# Designing a minibinder for a Vibrio N-acetyltransferase family protein

Target sequence: SLFSSTTKYQLYVATENGVLLGFACSQQYRAISAFDDTVEVTVYLAQEAKGKGLGSKLYTQLFSSIRAYGVHRVLSGVALPNDASVALHKRFGFREVGVFNEYAKKHGQYISSVWLEKAFNVESAL

Starting binder: MEVFLVSNILDGEALLAALYRSVDSFKNPPRYRRRLDRIARSGDARDMDDAVDVLMEMEEENEFQQ

A model of the two together, with the target as the first chain:
């Protein structure tokens, strides 16, 4: 998906001494106009960057930047197990919607994900 | 630590450099090095999009490693 500074689809990358620590992005949920006000977000942290508040910094930048572009709902799918990512999402106002069991296959293993939803541009600025 | 928005050719070049410095930390470094080499040689205005594609693929592969 195309990222830009002037749309709801943005990518923030974190580095330290030129080395990638992580990123967060907002992407089109579906290429159907009914979903245009919904974005899907992803946050990734390199192992050495975990536990240092970087996910919060990335999401703070991302959500602050996309606030002006008509985002109504934010969705995130988190591959399980990942208690840290689920906790991060809950801190940002996401609530669990449900789990898709073994719906993806990666490297010969079936993967479950929990999906979370955030109501965006509500009274809270978070 | 630096956090930057990826939004133009210069941001794509910075991302590409970061990917090169990080590639050995991800699964299957020779595959990704070949991809990065092709991007670097192209000198194309699309370098941002290509570098982002590599970033997303590296993340997907490593999300399920321990």

All structures and binding outcomes here are computed predictions, untested by experiment.

## 1. Leucine 15 to glutamate

Leu15, in the binder's first helix, rests against the target's Val13. Is it true that mutating it to glutamate would leave binding unaffected?

Prediction: No, binding would drop sharply, and the parent sequence stays. The candidate cannot be placed reliably on the target. Burying a charge against a hydrophobic strand residue is probably too costly.

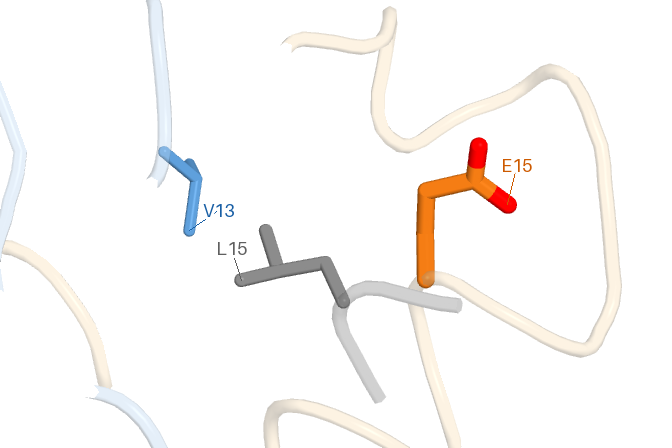
Leucine 15 to glutamate, overlaid on the parent's pose near Val13, with the old side chain gray, the new one orange and the target blue. Only one of the repeated predictions is pictured each time, with dashes for its possible hydrogen bonds; some don't hold up in repeat predictions, and the text doesn't count them.

## 2. Valine 3 to isoleucine

Val3, on the binder's strand, touches the target's Tyr12 and Ala14. Would an isoleucine variant be preferred over the parent sequence for engaging the target?

Prediction: Yes, it binds far better and becomes the parent sequence. Ile3 keeps both contacts and also reaches Lys57 and Leu58 on a target helix. Its extra carbon likely fills space between strand and helix, while its branched shape still suits a strand.

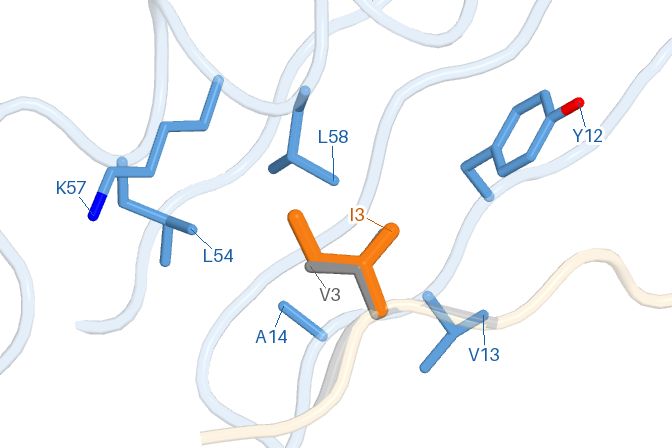
Valine 3 to isoleucine, with the target's Tyr12, Ala14, Lys57 and Leu58.

## 3. Valine 6 to methionine

Val6, just past the binder's strand, makes a backbone hydrogen bond with the target's Leu11 and touches Leu11 and Val13. Could methionine give a tighter hold?

Prediction: No, a much looser hold, so valine stays. Met6 keeps these contacts, but the binder's Leu15 loses the target's Val13. The longer side chain may crowd this hydrophobic cluster.

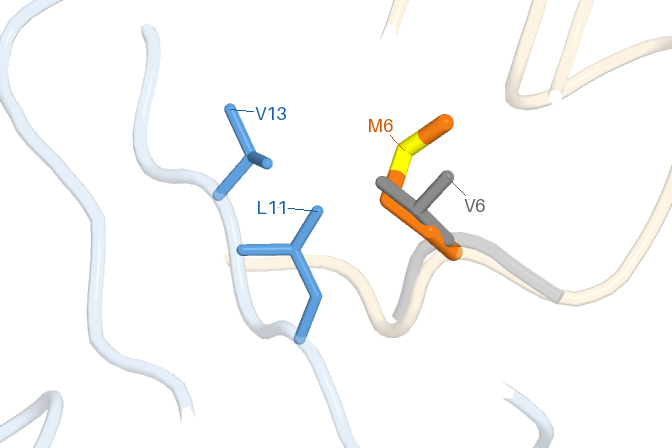
Valine 6 to methionine, beside the target's Leu11 and Val13.

## 4. Glutamate 59 to glutamine

Glu59, in the binder's third helix, lies against the target's Phe23 and Tyr44. True or false: a glutamine variant would outperform the parent sequence.

Prediction: False, the two would roughly tie, and the parent is kept. Gln59 meets the same rings, suggesting that removing the charge alone matters little.

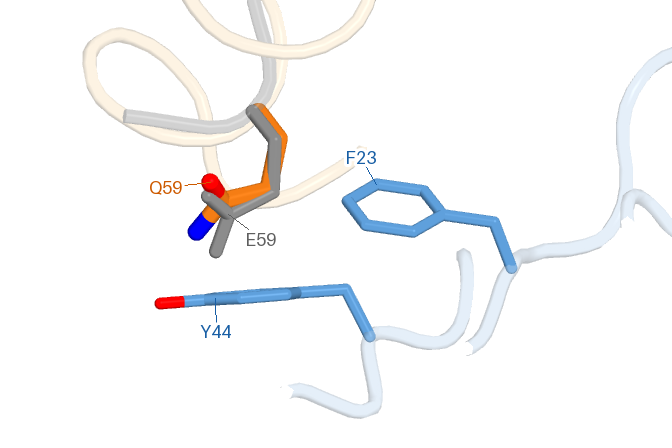
Glutamate 59 to glutamine, beside the target's Phe23 and Tyr44.

## 5. Glutamate 2 to tyrosine

Glu2, on the binder's strand, pairs through its backbone with the target's Thr15. Is it true that tyrosine here would leave binding unaffected?

Prediction: No, binding would fall steeply, and the mutation is dropped. The Thr15 bond disappears, and the binder's Ile3, Phe4 and Leu5 lose the target's Ala14, Val13 and Gln10, respectively. Binder Asp49 gains a hydrogen bond to the backbone of target Leu2, but the disturbed strand pairing seems to outweigh it.

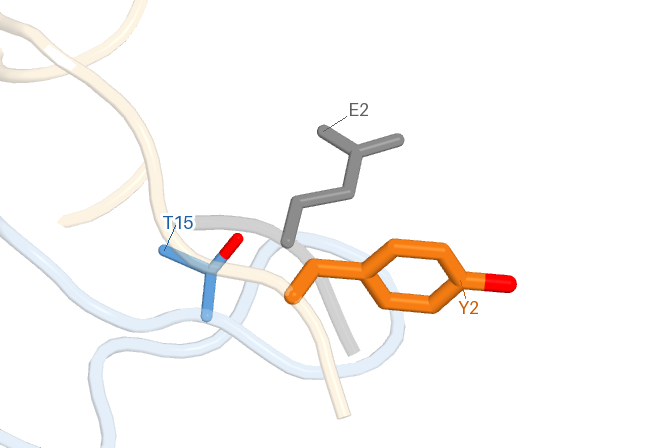
Glutamate 2 to tyrosine, near the target's Thr15.

## 6. Alanine 18 to glycine

Ala18, in the binder's first helix, only grazes the target's Thr15, Gly18 and Leu20. Would a glycine variant be preferred over the parent sequence?

Prediction: No, the parent binds far better and is retained. The glycine no longer brushes Thr15, though binder Glu61 gains contact with target His107. Removing the methyl group probably leaves a gap and makes the helix less stable.

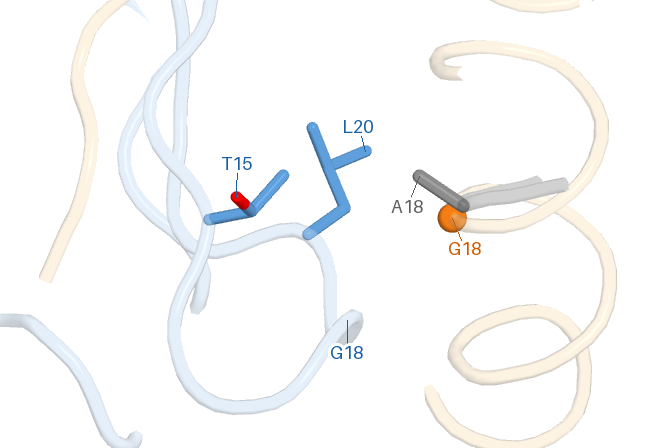
Alanine 18 to glycine, facing the target's Thr15, Gly18 and Leu20.

## 7. Phenylalanine 64 to methionine

Phe64, in the binder's tail, has no lasting target contact in the current parent. Could methionine tighten the hold?

Prediction: No, the hold is looser, so phenylalanine stays. Met64 does reach the target's Ile111, and the contacts do not explain the decline.

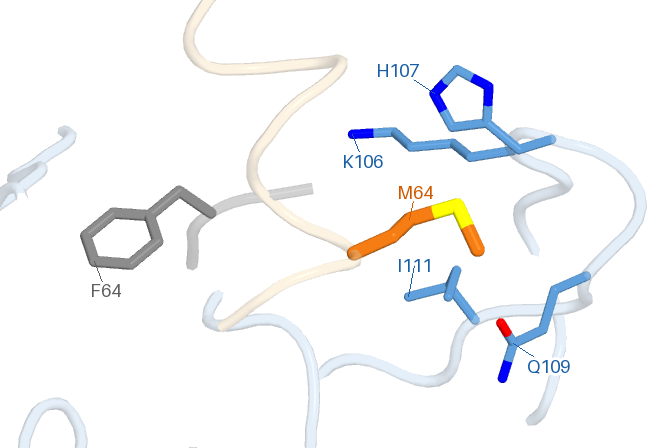
Phenylalanine 64 to methionine, with the parent overlaid on the new pose near the target's Lys106, His107, Gln109 and Ile111.

## 8. Glutamine 65 to asparagine

Gln65, also in the binder's tail, forms a hydrogen bond from its backbone to the target's Asn82. True or false: an asparagine variant would outperform the parent sequence.

Prediction: False, they would be about level, and the parent stands. Asn65 has no persistent contact, so that bond apparently contributes little.

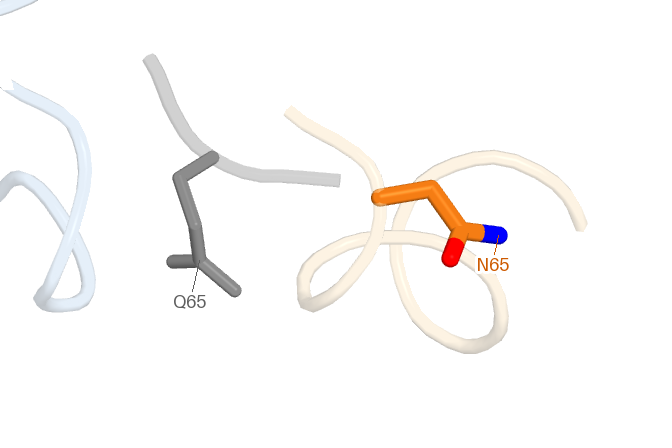
Glutamine 65 to asparagine, with the parent overlaid on the new pose and no target residue close enough to draw.

## 9. Glutamate 59 to alanine

The binder's Glu59 still sits against the target's Phe23 and Tyr44. Is it true that alanine here would leave binding unaffected?

Prediction: No, binding would rise, and this candidate becomes the parent sequence. Ala59 touches both rings, although binder Phe26 loses the target's Leu20 and Tyr44. Since glutamine made no difference, the benefit probably comes from placing a small, nonpolar, helix-favoring residue against the aromatic surface, rather than from charge removal alone.

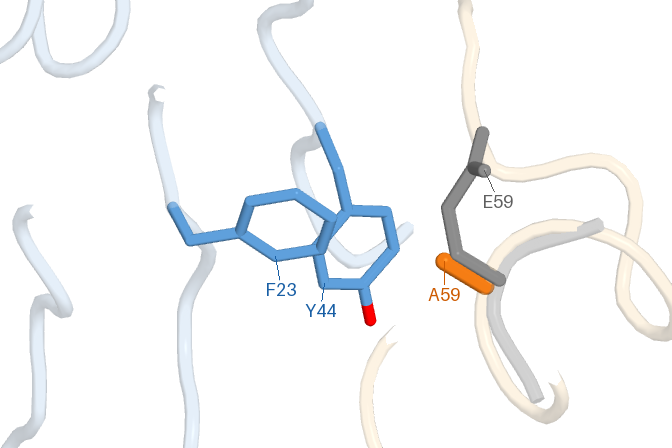
Glutamate 59 to alanine, beside the target's Phe23 and Tyr44.

## 10. Serine 7 to asparagine

Ser7, in the loop after the binder's strand, contacts the target's Ser4 and Ser5. Would an asparagine variant be preferred?

Prediction: No, the parent binds better and is kept. Asn7 hydrogen-bonds to Ser5 but loses Ser4, and binder Glu63 loses its hydrogen bond to target His107. The larger side chain may fit less well against the target's N-terminal loop.

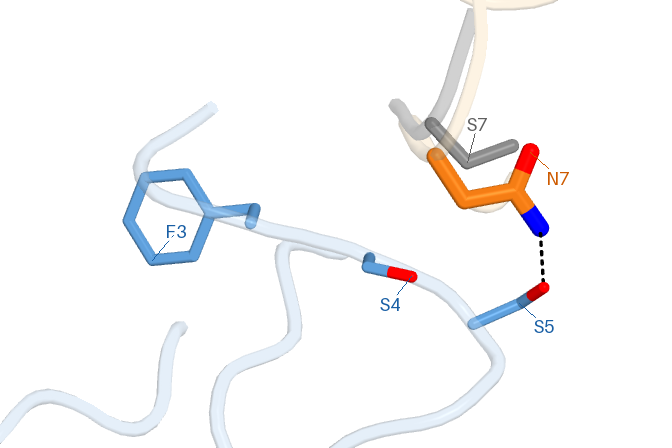
Serine 7 to asparagine, near the target's Phe3, Ser4 and Ser5.

## 11. Glutamine 65 to asparagine

In the current parent, the binder's Gln65 just skims the target's Thr42, Val43 and Asn82. Could asparagine give a tighter hold in this setting?

Prediction: No, the hold stays similar, and glutamine remains. Asn65 pairs with the target's Leu45 backbone, hydrogen-bonds to Lys50 and touches Asn82, while binder Gln66 gains target Thr42 and Gly77. The tail may simply be moving among equally good positions.

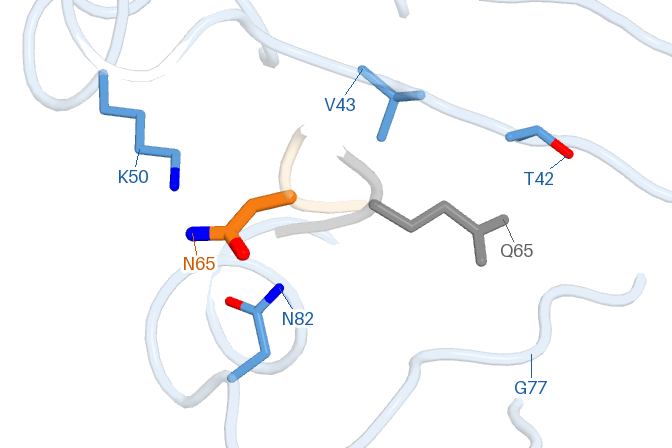
Glutamine 65 to asparagine, among the target's Thr42, Val43, Lys50, Gly77 and Asn82.

## 12. Alanine 17 to phenylalanine

Ala17, in the binder's first helix, makes no consistent contact with the target. True or false: a phenylalanine variant would outperform the parent sequence.

Prediction: False, it is about a tie, so alanine stays. Phe17 reaches the target's Gly18 and binder Arg21 gains target Val19, while binder Glu63 loses its bond to target His107. The ring probably lies at the rim, where it buries little surface.

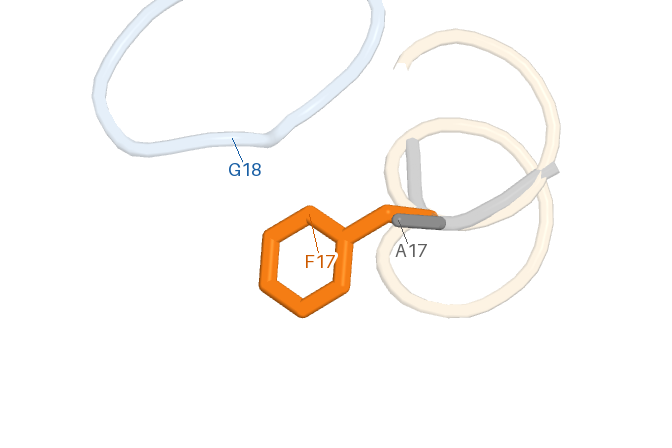
Alanine 17 to phenylalanine, beside the target's Gly18.

## 13. Glutamate 63 to glutamine

Glu63, in the binder's tail, hydrogen-bonds to the target's His107. Is it true that glutamine would leave binding unaffected?

Prediction: Yes, essentially unaffected, and the parent is unchanged. Gln63 lets go of the target, while binder Met58 picks up target Tyr44. The His107 bond appears dispensable, perhaps because water can replace it.

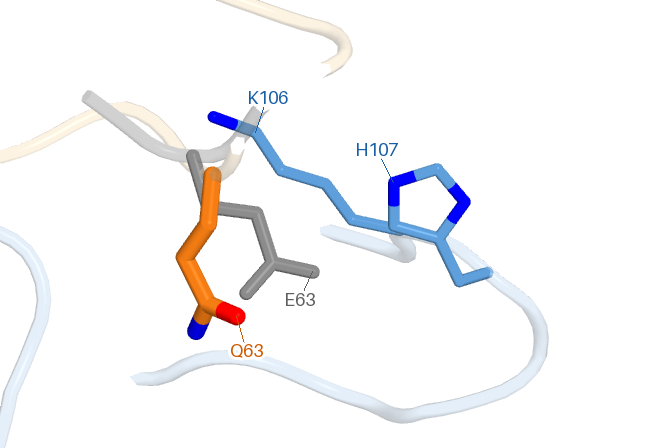
Glutamate 63 to glutamine, near the target's Lys106 and His107.

## 14. Glutamate 2 to histidine

The binder's Glu2 meets the target through its backbone bond with Thr15. Would a histidine variant be preferred over the parent sequence?

Prediction: No, neither binds appreciably better, so glutamate remains. His2 preserves the bond that tyrosine lost. Intact backbone pairing thus seems to matter more here than a negative charge.

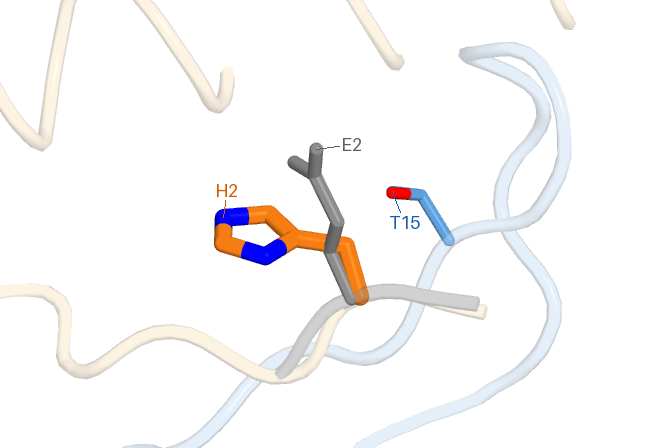
Glutamate 2 to histidine, beside the target's Thr15.

## 15. Glutamine 66 to asparagine

Gln66, the binder's last residue, leans on the target's Asn82. Could asparagine tighten the hold?

Prediction: No, the hold is much the same, and the parent stays. Asn66 touches the target's Tyr44, and its backbone hydrogen-bonds to Asn82 and Ser85. Bonds at a mobile chain end may barely repay the cost of ordering it.

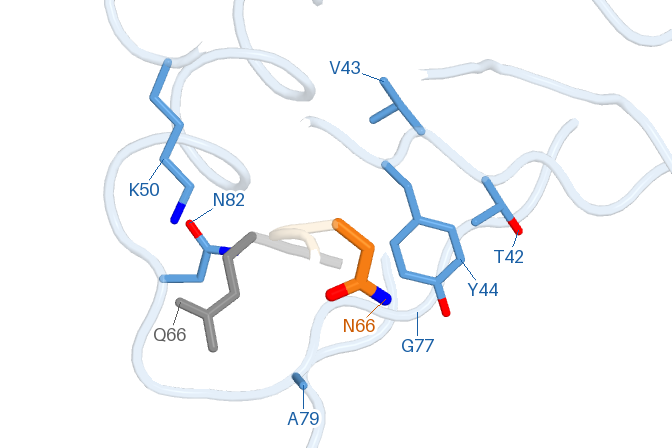
Glutamine 66 to asparagine, with target residues including Tyr44, Ala79 and Asn82.

## 16. Glycine 43 to aspartate

Gly43 lies in a binder loop, without sustained target contact. True or false: an aspartate variant would outperform the parent sequence.

Prediction: False, the two would be comparable, and glycine is kept. Asp43 also stays clear of the target, so its charge probably just faces water.

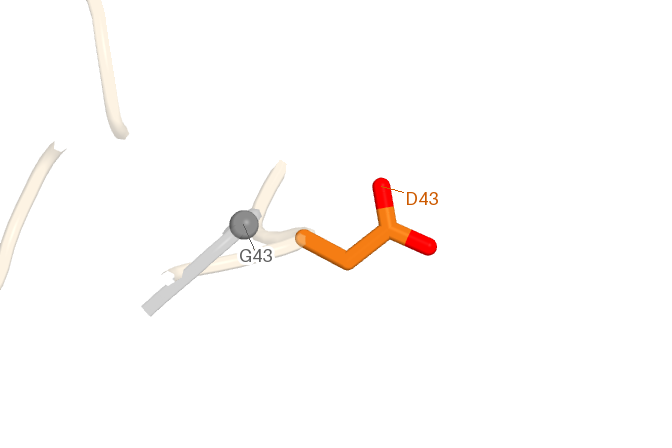
Glycine 43 to aspartate, with no target residue near enough to show.

## 17. Aspartate 49 to proline

Asp49, in the binder's third helix, touches and hydrogen-bonds to the target's Ser1. Is it true that proline would leave binding unaffected?

Prediction: No, binding would drop, so aspartate stays. Pro49 contacts the target's Leu2 instead, and binder Leu15 loses target Val13. Proline cannot make the side-chain hydrogen bond and may also strain the helix.

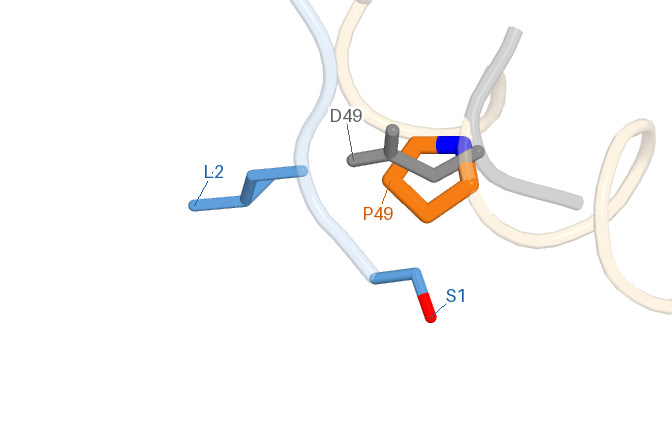
Aspartate 49 to proline, near the target's Ser1 and Leu2.

## 18. Leucine 55 to phenylalanine

Leu55, in the binder's third helix, nestles against the target's Leu11, Leu20 and Phe23. Would a phenylalanine variant be preferred?

Prediction: No, the parent binds far better and is retained. Phe55 trades Leu11 for the target's Val13, and the binder's Ala18, Leu19 and Ser22 settle against target Leu20. Despite these added contacts, the rigid ring probably distorts a site that leucine already fills.

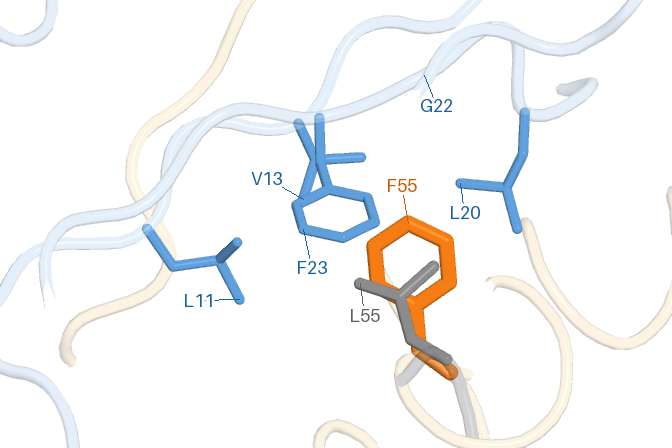
Leucine 55 to phenylalanine, among the target's Leu11, Val13, Leu20 and Phe23.

## 19. Alanine 18 to valine

The binder's Ala18 lightly brushes the target's Thr15, Gly18 and Leu20. Could valine give a tighter hold?

Prediction: Yes, a tighter hold, and this candidate becomes the parent sequence. Val18 sits firmly against Thr15 and Leu20. Elsewhere, binder Phe26 and Gln66 gain the target's Ala46 and Gly77, while binder Val6 and Ala59 lose the target's Val13 and Tyr44. Given glycine's poor showing, valine likely fills a small hollow that alanine only partly occupies.

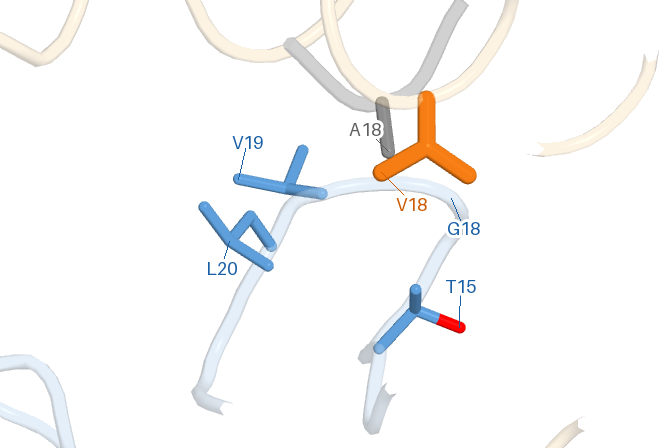
Alanine 18 to valine, facing the target's Thr15, Gly18, Val19 and Leu20.

## The resulting design

The best design combines valine 3 to isoleucine, glutamate 59 to alanine and alanine 18 to valine. It has a confidently modelled interface and is predicted to bind far better than the starting binder.

Final sequence: MEIFLVSNILDGEALLAVLYRSVDSFKNPPRYRRRLDRIARSGDARDMDDAVDVLMEMAEENEFQQ

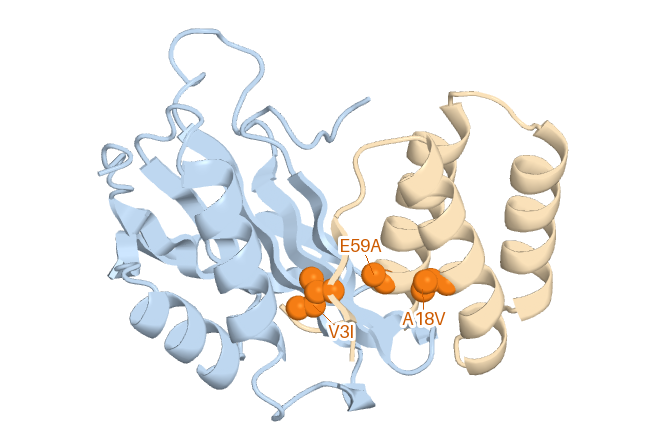
The final complex, with the target pale blue, the binder pale orange and the mutated side chains as orange spheres.

## What this target wants

The predictions favor a binder whose residues 2, 4 and 6 pair by backbone hydrogen bonds with the target's Thr15, Val13 and Leu11. Isoleucine at binder position 3 extends this interface to the target's Lys57 and Leu58.

Beside that strand, the target's Leu11, Val13, Leu20 and Phe23 call for nonpolar side chains of well-matched size. On the binder, the models favor valine at 6 and 18, leucine at 15 and 55, and alanine at 59, with Val52 and Met56 covering the target's Phe3. Binder Ser7 and Asp49 suit the target's N-terminal loop.

The predictions argue against a charge at binder position 15, extra bulk at 6, 7 or 55, tyrosine at 2, glycine at 18 and proline at 49. Phe64 is also preferred over methionine. Conservative polar swaps in the tail change contacts but barely alter predicted binding, so a close nonpolar fit looks more valuable than extra hydrogen bonds at the edge.